The target was shikimate kinase from Methanohalophilus.

Target sequence: MSITLIGMAGVGKSTLGRIIAKNLGLEFIDVDELIKKKTGSQLQAFIETHGDDGLMKTEEEVILSLKPGENYLISTGGSAIYSEKAMSYLKEWSTIVLLEDSFSHISSRIRNPNKRGLVGLKDQTLKELFLERRELYRKYADITVDLRGFSRKGDAVNGILTCLTNKKDLLVRHKP

Starting minibinder: MTREDVEEDAEIFFKQGDVDGLFYYFQVLSGINAELAPIALDFAKKYAARFRASGTEDIDVLEDMEAWIRENQ

Predicted starting complex, target first:
């Protein structure tokens, strides 16, 4: 069983993903960290040098380089959904889980959006990116977890684990 | 999750310089169950002190974390 987390930057994919992975006995993979390791560069510095397209292409390459397996939780960058090739690949061997939250919650967690390595900010506001990406995230999601329903931060983890347990048929669908 | 699991994750956030991610991580842990709450508090104290000593550009986030520690003692 492998899980891929998608969602906007600021939704908590890396933080929640680490905790969820340990609770499920899965190995955590952070695609943003793999990009930094591959390039030797912070994501924002990489965008300044190679553009949004450069970062999106690099993320696509990193995702396509992952070996299929049954014991991973993968946290993707917020722009991974722009690569149909990467998303189709991940969907072949993992369950895509969308973490969804309000714009106000997401924006409050991003103190310096222009330093986060967020694709699209030279041409759009964070609000415009949020609205644009919602339909793409929902297009690829096998399971959607609405974090707005959790008033306490620990409740989000328990809610995600409960949702994944209730959807266990989706978690085993990758067997031939 | 064990105390060693928490320290492993906290060290990753610290080496990344990610005080905001680490603060959120401890807040989440403290809300999961009664066993993890004191562990999250102990490591929050340790890593807040480490960020204070080494410095961070996110000083306002560190101050929020230090306030959270005081509120939860």
């Amino acid at each position: 069983m492998s899980i891929t987390l998608i969602g906007m930057a600021g939704v908590g994919k890396s933080t929640l993903g680490r905790i969820i992975a340990k609770n499920l006995g899965l190995e955590f993979i952070d695609v943003d960290e793999l990009i930094k390791k591959k390039t030797g560069s912070q994501l924002q510095a990489f965008i300044e040098t190679h553009g949004d397209d450069g970062l999106m292409k690099t993320e696509e390459e990193v995702i396509l380089s992952l070996k299929p397996g049954e014991n991973y939780l993968i946290s993707t960058g917020g722009s991974a959904i722009y690569s149909e090739k990467a998303m189709s690949y991940l969907k072949e061997w993992s369950t895509i889980v969308l973490l969804e939250d309000s714009f106000s919650h997401i924006s409050s967690r991003i103190r310096n959006p222009n330093k986060r390595g967020l694709v699209g900010l030279k041409d759009q506001t964070l609000k415009e990116l949020f609205l644009e990406r919602r339909e793409l995230y929902r297009k690829y999601a096998d399971i959607t977890v609405d974090l707005r329903g959790f008033s306490r931060k620990g409740d989000a983890v328990n809610g995600i684990l409960t949702c994944l347990t209730n959807k266990k048929d989706l978690l085993v669908r990758h067997k031939p | 999750m064990t105390r060693e699991d928490v320290e492993e994750d906290a060290e990753i956030f610290f080496k990344q310089g990610d005080v905001d991610g680490l603060f959120y991580y401890f807040q989440v842990l403290s809300g999961i169950n009664a066993e993890l709450a004191p562990i999250a508090l102990d490591f929050a104290k340790k890593y807040a002190a480490r960020f204070r000593a080494s410095g961070t550009e996110d000083i306002d986030v560190l101050e929020d974390m230090e306030a959270w520690i005081r509120e939860n003692q």

All structures and binding effects here are model predictions, and experiments might show something different.

The first candidate, Gly31Glu, tightened the binder's predicted hold on the target. Gly31, in the binder's second helix, had only grazed the target's Arg152 and Gly154. The glutamate lay against Arg152 and hydrogen-bonded to the backbone of Lys153 and Gly154, while the binder's Asp9 lost some packing on the target's Lys22. Exposed backbone amides near the start of a helix are good partners for a carboxylate, which probably explains the gain. This became the best design so far.

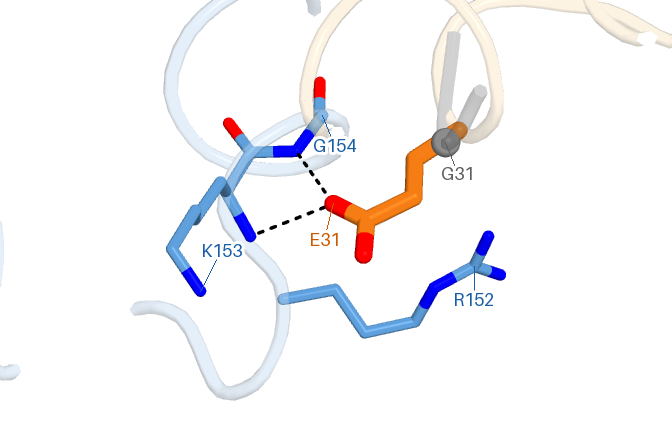
Gly31Glu beside the target's Arg152, Lys153 and Gly154, with the old residue in gray, the new one in orange and target residues in blue. These views use one predicted model apiece and draw its polar contacts as dashes; the text follows the consensus of the predictions, so the two can differ.

The effect of Phe13Gln + Gln27Glu on predicted binding was positive, and both changes were carried forward. In the first helix, Phe13 had rested on the target's Thr15 and Arg18; glutamine kept only Arg18. In the second, Gln27 gave up the target's Lys153, and the glutamate just brushed Arg109. The binder also lost packing from Ile12 to Arg18 and from Tyr24 to Leu16, plus Gln16's hydrogen bond to Glu33. These losses do not explain an improvement, though extra negative charge may have suited so basic a surface.

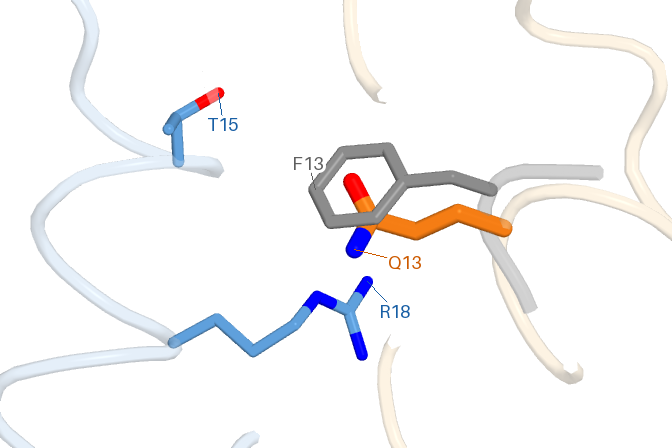
Phe13Gln with the target's Thr15 and Arg18.

As far as predicted binding went, Gln16Asn was detrimental. The binder's Gln16, in the first helix, had lain against the target's Glu33. Asparagine made no lasting contact, and nearby Gln13 came off the target's Arg18. The amide was the same but one methylene closer to the backbone, so reach was probably what mattered. Gln16 stayed.

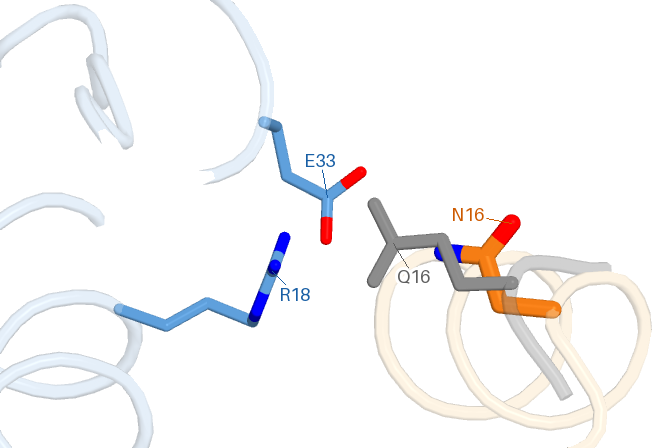
Gln16Asn with the target's Arg18 and Glu33.

With Asp9Tyr + Gly21Val + Tyr24Arg, the binder was predicted to bind far worse. Tyrosine at position 9 still met the target's Arg18 but could not replace the aspartate's salt bridge to Lys22. Valine lost Gly21's faint contact with the target's Thr15, and Arg24 kept only Arg109 of the tyrosine's partners, dropping Thr15 and Lys153. The binder's Asp5 gained a bridge to Lys22, but Glu8 lost its own, and Met1 and Gln13 also shed contacts. Disruption along the first helix may have been the cost, but no single change could be blamed. None was kept.

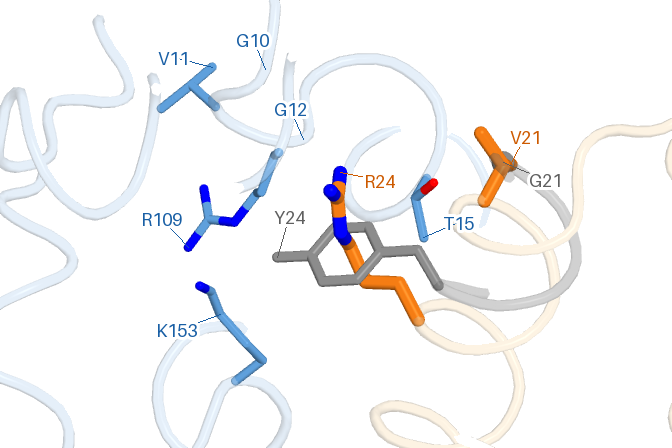
Tyr24Arg and Gly21Val near the target's Gly10 to Gly12, Thr15, Arg109 and Lys153.

Asp5Glu left the modelled hold looser than in the best design so far. Either acid, early in the binder's first helix, sat against the target's Lys22. Elsewhere, the binder's Tyr24 regained the target's Leu16 while Ile32 lost Gly154. That hints at a small shift in seating, but the contacts gave no clear reason for the decline. Asp5 stayed.

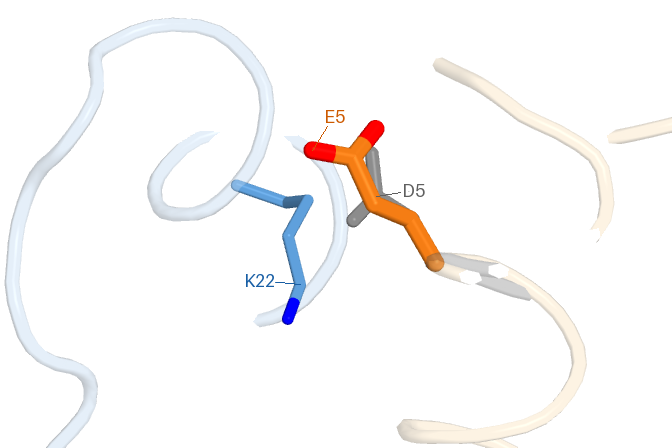
Asp5Glu beside the target's Lys22.

Ile12Val + Tyr24Arg + Asp64Glu had a positive effect on computed binding and became the best design so far. The binder's position 12 skimmed the target's Arg18 before and after, and position 64, in the fourth helix, kept its salt bridge to Arg111. Arg24 abandoned the tyrosine's packing on Thr15, Arg109 and Lys153 and sat near Arg111, ordinarily an unfavorable pairing of like charges. The binder's Val28 gained contact with Thr15, so the second helix may have settled better. Credit could not be divided, but Tyr24Arg was evidently tolerable in this company.

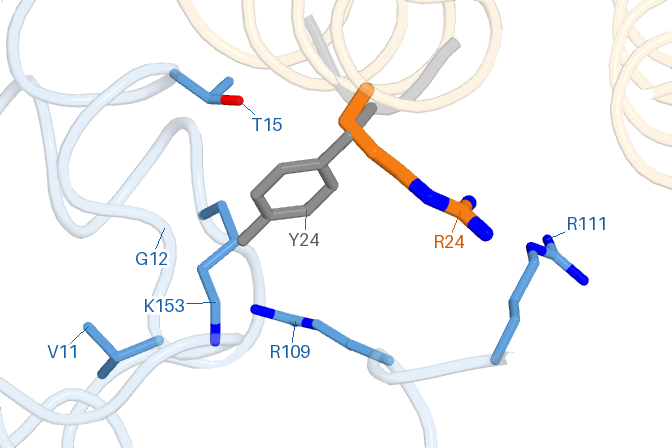
Tyr24Arg among the target's Val11, Gly12, Thr15, Arg109, Arg111 and Lys153.

For predicted binding, Glu8Gln + Glu64Asp was detrimental, and both glutamates were retained. In the binder's first helix, Glu8's salt bridge to the target's Lys22 became a neutral hydrogen bond. Position 64 bridged to the target's Arg111 with either acid. The lost charge was the more visible cause, although a preference for the longer acid at 64 could also have contributed.

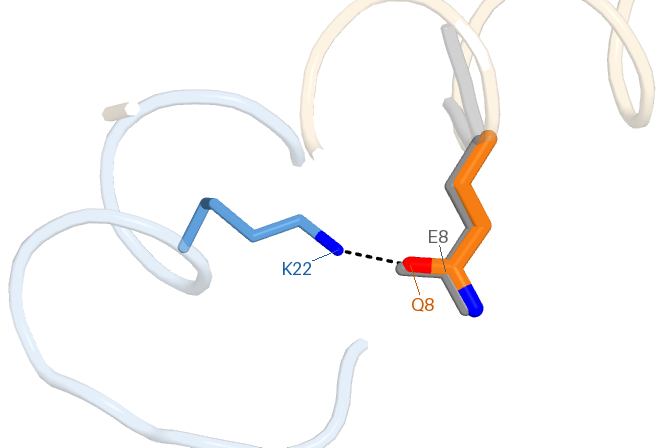
Glu8Gln beside the target's Lys22.

Glu8Ala + Asp20Asn + Glu31Asp made the binder a much poorer predicted partner and was dropped. Ala8 had no way to hold the target's Lys22, and Asn20, in the second helix, kept only a passing contact with Arg111 where aspartate had formed a salt bridge. Asp31 lost the glutamate's hydrogen bonds and hardly reached the target's Arg152, Lys153 and Gly154; the binder's Ile32 also left Gly154. Three separate polar anchors had weakened together, apparently two through charge and one through length.

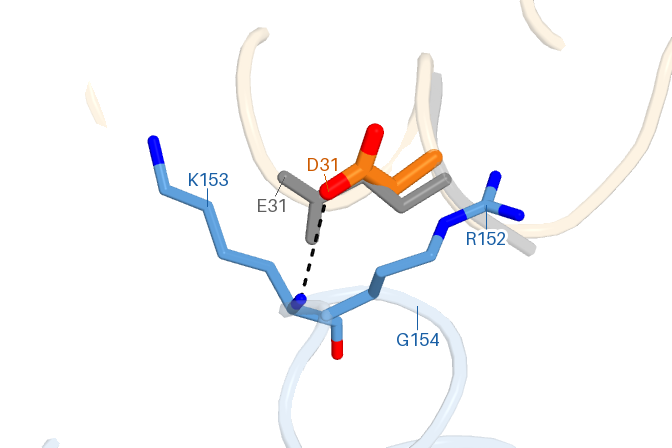
Glu31Asp with the target's Arg152, Lys153 and Gly154.

Met1Asp + Asp9Phe left the predicted hold far looser, with no reliable placement of the binder, so neither was kept. The binder's N-terminal Met1 had lain across the target's Lys22 and Asn23, and Asp9 had touched Arg18 and bridged to Lys22. The new contacts could not be read, but losing a flexible nonpolar chain and a charge partner around the same lysine was a plausible cause.

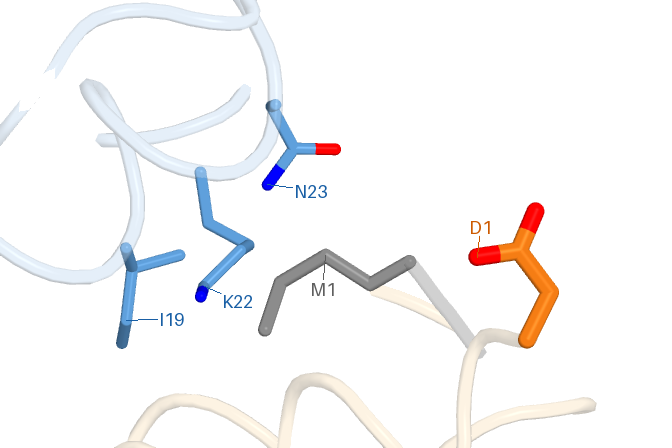
Met1Asp, laid onto the earlier design's pose, with the target's Ile19, Lys22 and Asn23.

The effect of Val28Trp on modelled binding was strongly negative. Val28, in the binder's second helix, had nestled among the target's Thr15, Leu16, Ile19 and Lys153. With tryptophan, no trustworthy complex emerged. A site that closely surrounds a valine probably has no room for an indole ring, however hydrophobic, and Val28 stayed.

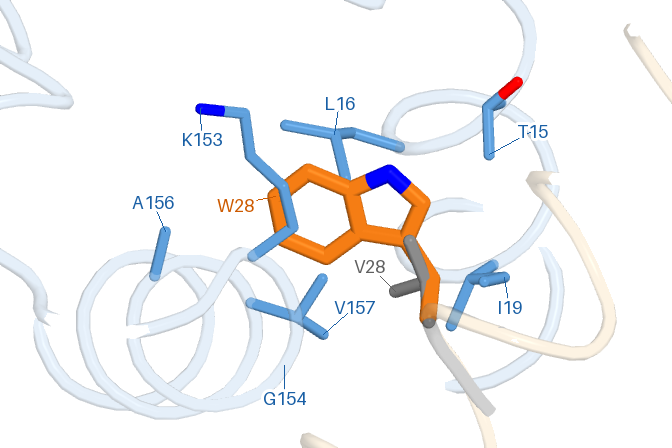
Val28Trp, laid onto the earlier design's pose, among the target's Thr15, Leu16, Ile19, Lys153 and Val157.

In terms of predicted binding, Asp9Trp + Gly21Leu + Glu31Asp was severely detrimental and was discarded. The binder's position became uncertain, leaving only the old contacts to reason from. Tryptophan removed Asp9's charge beside the target's Lys22, leucine added bulk where glycine had passed near Thr15, and aspartate shortened the side chain that had reached the backbone of Lys153 and Gly154. Any of these could have contributed.

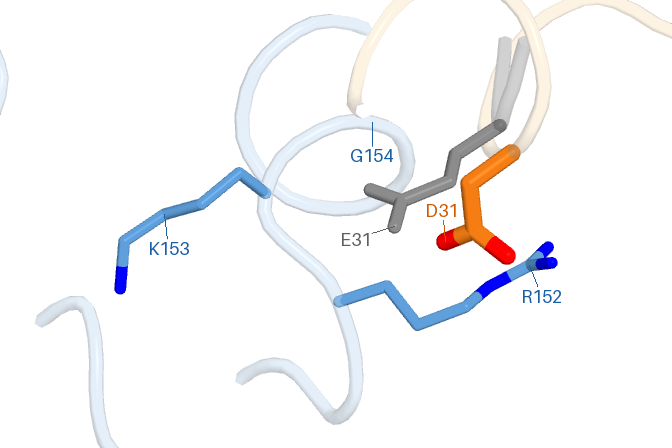
Glu31Asp, laid onto the earlier design's pose, with the target's Arg152, Lys153 and Gly154.

Carrying Glu8Val + Gln16Asn + Glu31Arg, the binder was expected to bind much worse, and it found no dependable pose. Valine removed the acid that had paired with the target's Lys22, and asparagine repeated a shortening near Glu33 that had already been unfavorable alone. Arginine at 31 put a positive charge where a carboxylate had met the target's Arg152 and neighboring backbone, probably a poor match. The best design so far stood.

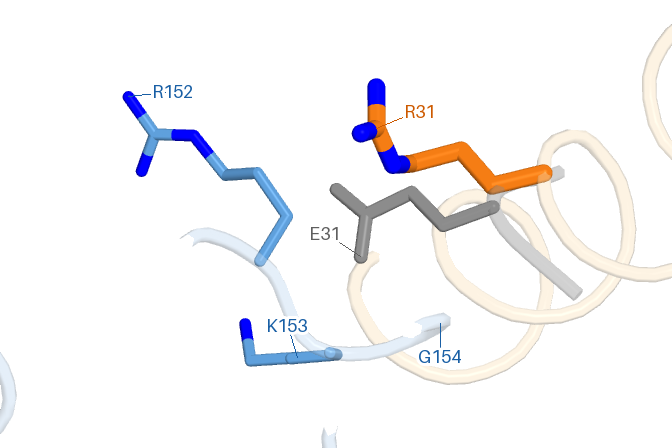
Glu31Arg with the target's Arg152, Lys153 and Gly154.

Glu8Ala + Val12Ser + Tyr25Asp greatly loosened the computed hold, and the binding arrangement was unresolved. Besides removing Glu8's bridge to the target's Lys22, it made Val12, at the fringe of Arg18, small and polar. Tyr25, in the binder's second helix, had covered the target's Arg18 and Ile19. Aspartate might suit the arginine, but it would be a poor substitute for a ring against the isoleucine. None of these changes was kept.

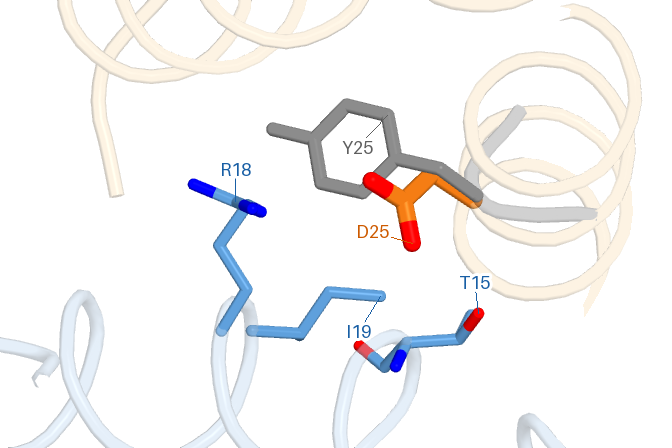
Tyr25Asp, laid onto the earlier design's pose, with the target's Thr15, Arg18 and Ile19.

Met1Thr + Gly21Thr had a large negative effect on predicted binding and was set aside. Thr1 made no persistent contact where methionine had spanned the target's Lys22 and Asn23. Thr21, like the glycine, only grazed the target's Thr15. The lost N-terminal packing was the visible difference, though a branched side chain at 21 might also have disturbed the binder's helix.

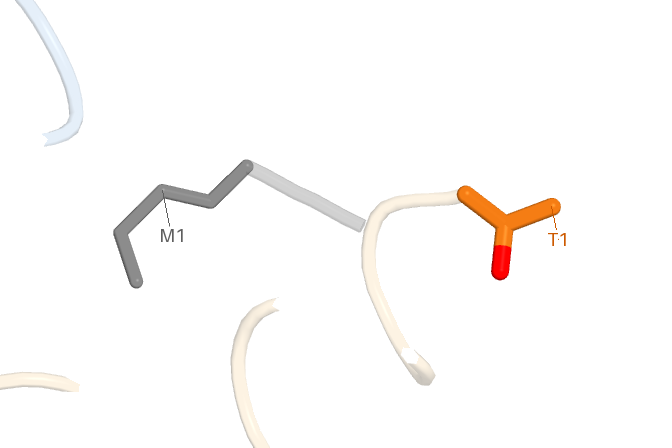
Met1Thr, with the old binder laid onto the new pose and no target residue near enough to draw.

Where modelled binding was concerned, Met1Ile + Glu31Pro was very detrimental, giving no credible docked structure, and was not kept. Isoleucine replaced the chain that had lain on the target's Lys22 and Asn23. Proline removed the carboxylate that had engaged the target's Arg152 to Gly154 stretch and, lacking an amide hydrogen, may also have distorted the binder's second helix.

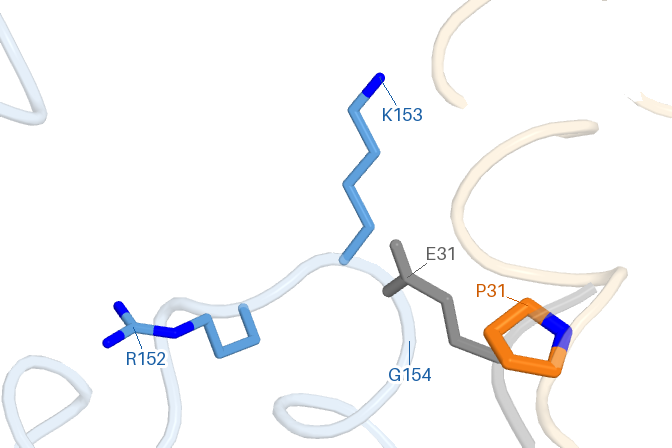
Glu31Pro with the target's Arg152, Lys153 and Gly154.

Met1Ile alone made the binder bind worse in the prediction, so methionine stayed. Isoleucine still touched the target's Lys22 and Asn23, and the contacts did not explain the loss; perhaps a longer, unbranched chain fitted them better. This milder result suggested that proline accounted for much of the previous candidate's decline.

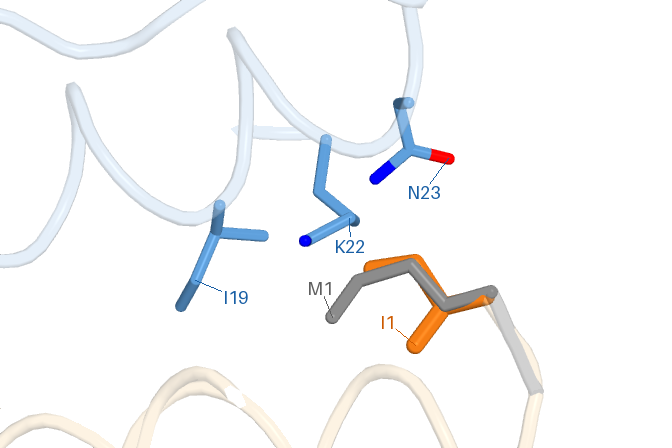
Met1Ile with the target's Ile19, Lys22 and Asn23.

Asp5Glu + Asp9Glu + Val61Leu left the expected hold much looser, with no well-defined pose, and was rejected. The binder's Asp5 and Asp9 had both met the target's Lys22, with Asp9 also on Arg18, while Val61 in the fourth helix had rested on Arg111. Each change preserved chemical character but added a carbon. Asp5Glu had been unfavorable alone, and the additional length elsewhere may have compounded a poor fit.

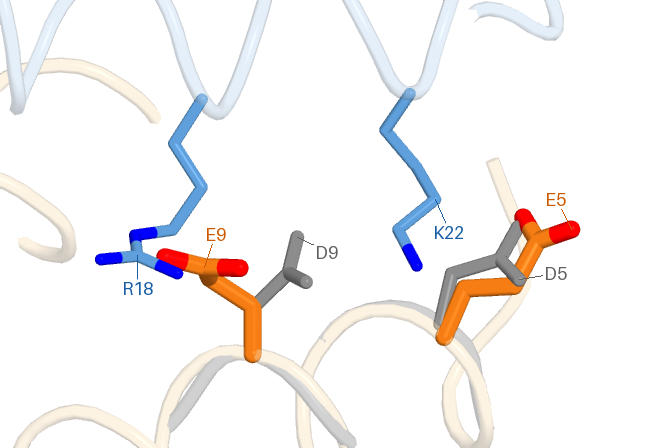
Asp9Glu and Asp5Glu, laid onto the earlier design's pose, with the target's Arg18 and Lys22.

The best design overall combined Ile12Val + Phe13Gln + Tyr24Arg + Gln27Glu + Gly31Glu + Asp64Glu. It was predicted to bind far better than the starting design, with a confidently modelled interface.

Final sequence: MTREDVEEDAEVQFKQGDVDGLFRYFEVLSEINAELAPIALDFAKKYAARFRASGTEDIDVLEEMEAWIRENQ

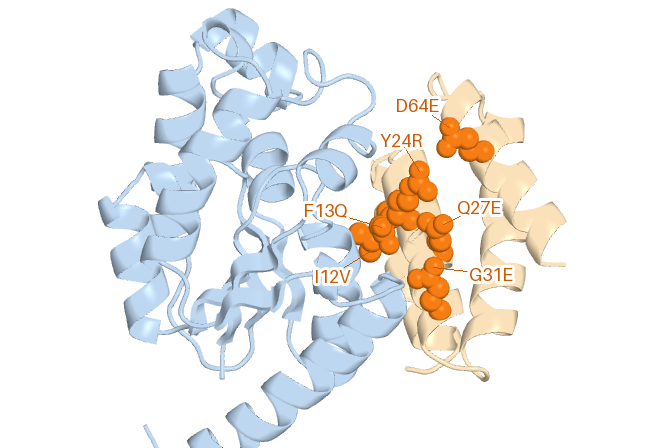
The final complex, with the target in pale blue, the binder in pale orange and side chains that differ from the start as orange spheres.

For this target, the predictions favored a compact nonpolar center flanked by well-placed acids. At the center, the binder's Val28 fitted among the target's Thr15, Leu16, Ile19 and Lys153, supported by Tyr25 and Leu29 on Ile19 and by Ile32 on Gly154 and Val157. Glutamate at 31, reaching the backbone of the target's Lys153 and Gly154, was the one improvement shown in isolation. The binder's Glu8 and Asp9 paired with the target's Lys22, and Asp20 and Glu64 with Arg111, though these acids were changed only in combinations. Single changes favored methionine at 1, aspartate at 5 and glutamine at 16.

The predictions argued against a bulky ring at 28 and, less directly, against neutralizing those acids, enlarging Gly21, making Tyr25 acidic or replacing Glu31 with a shorter, basic or helix-breaking residue. They also cautioned against trusting conservative swaps, since one methylene more at position 5 or one fewer at 16 was enough to weaken computed binding.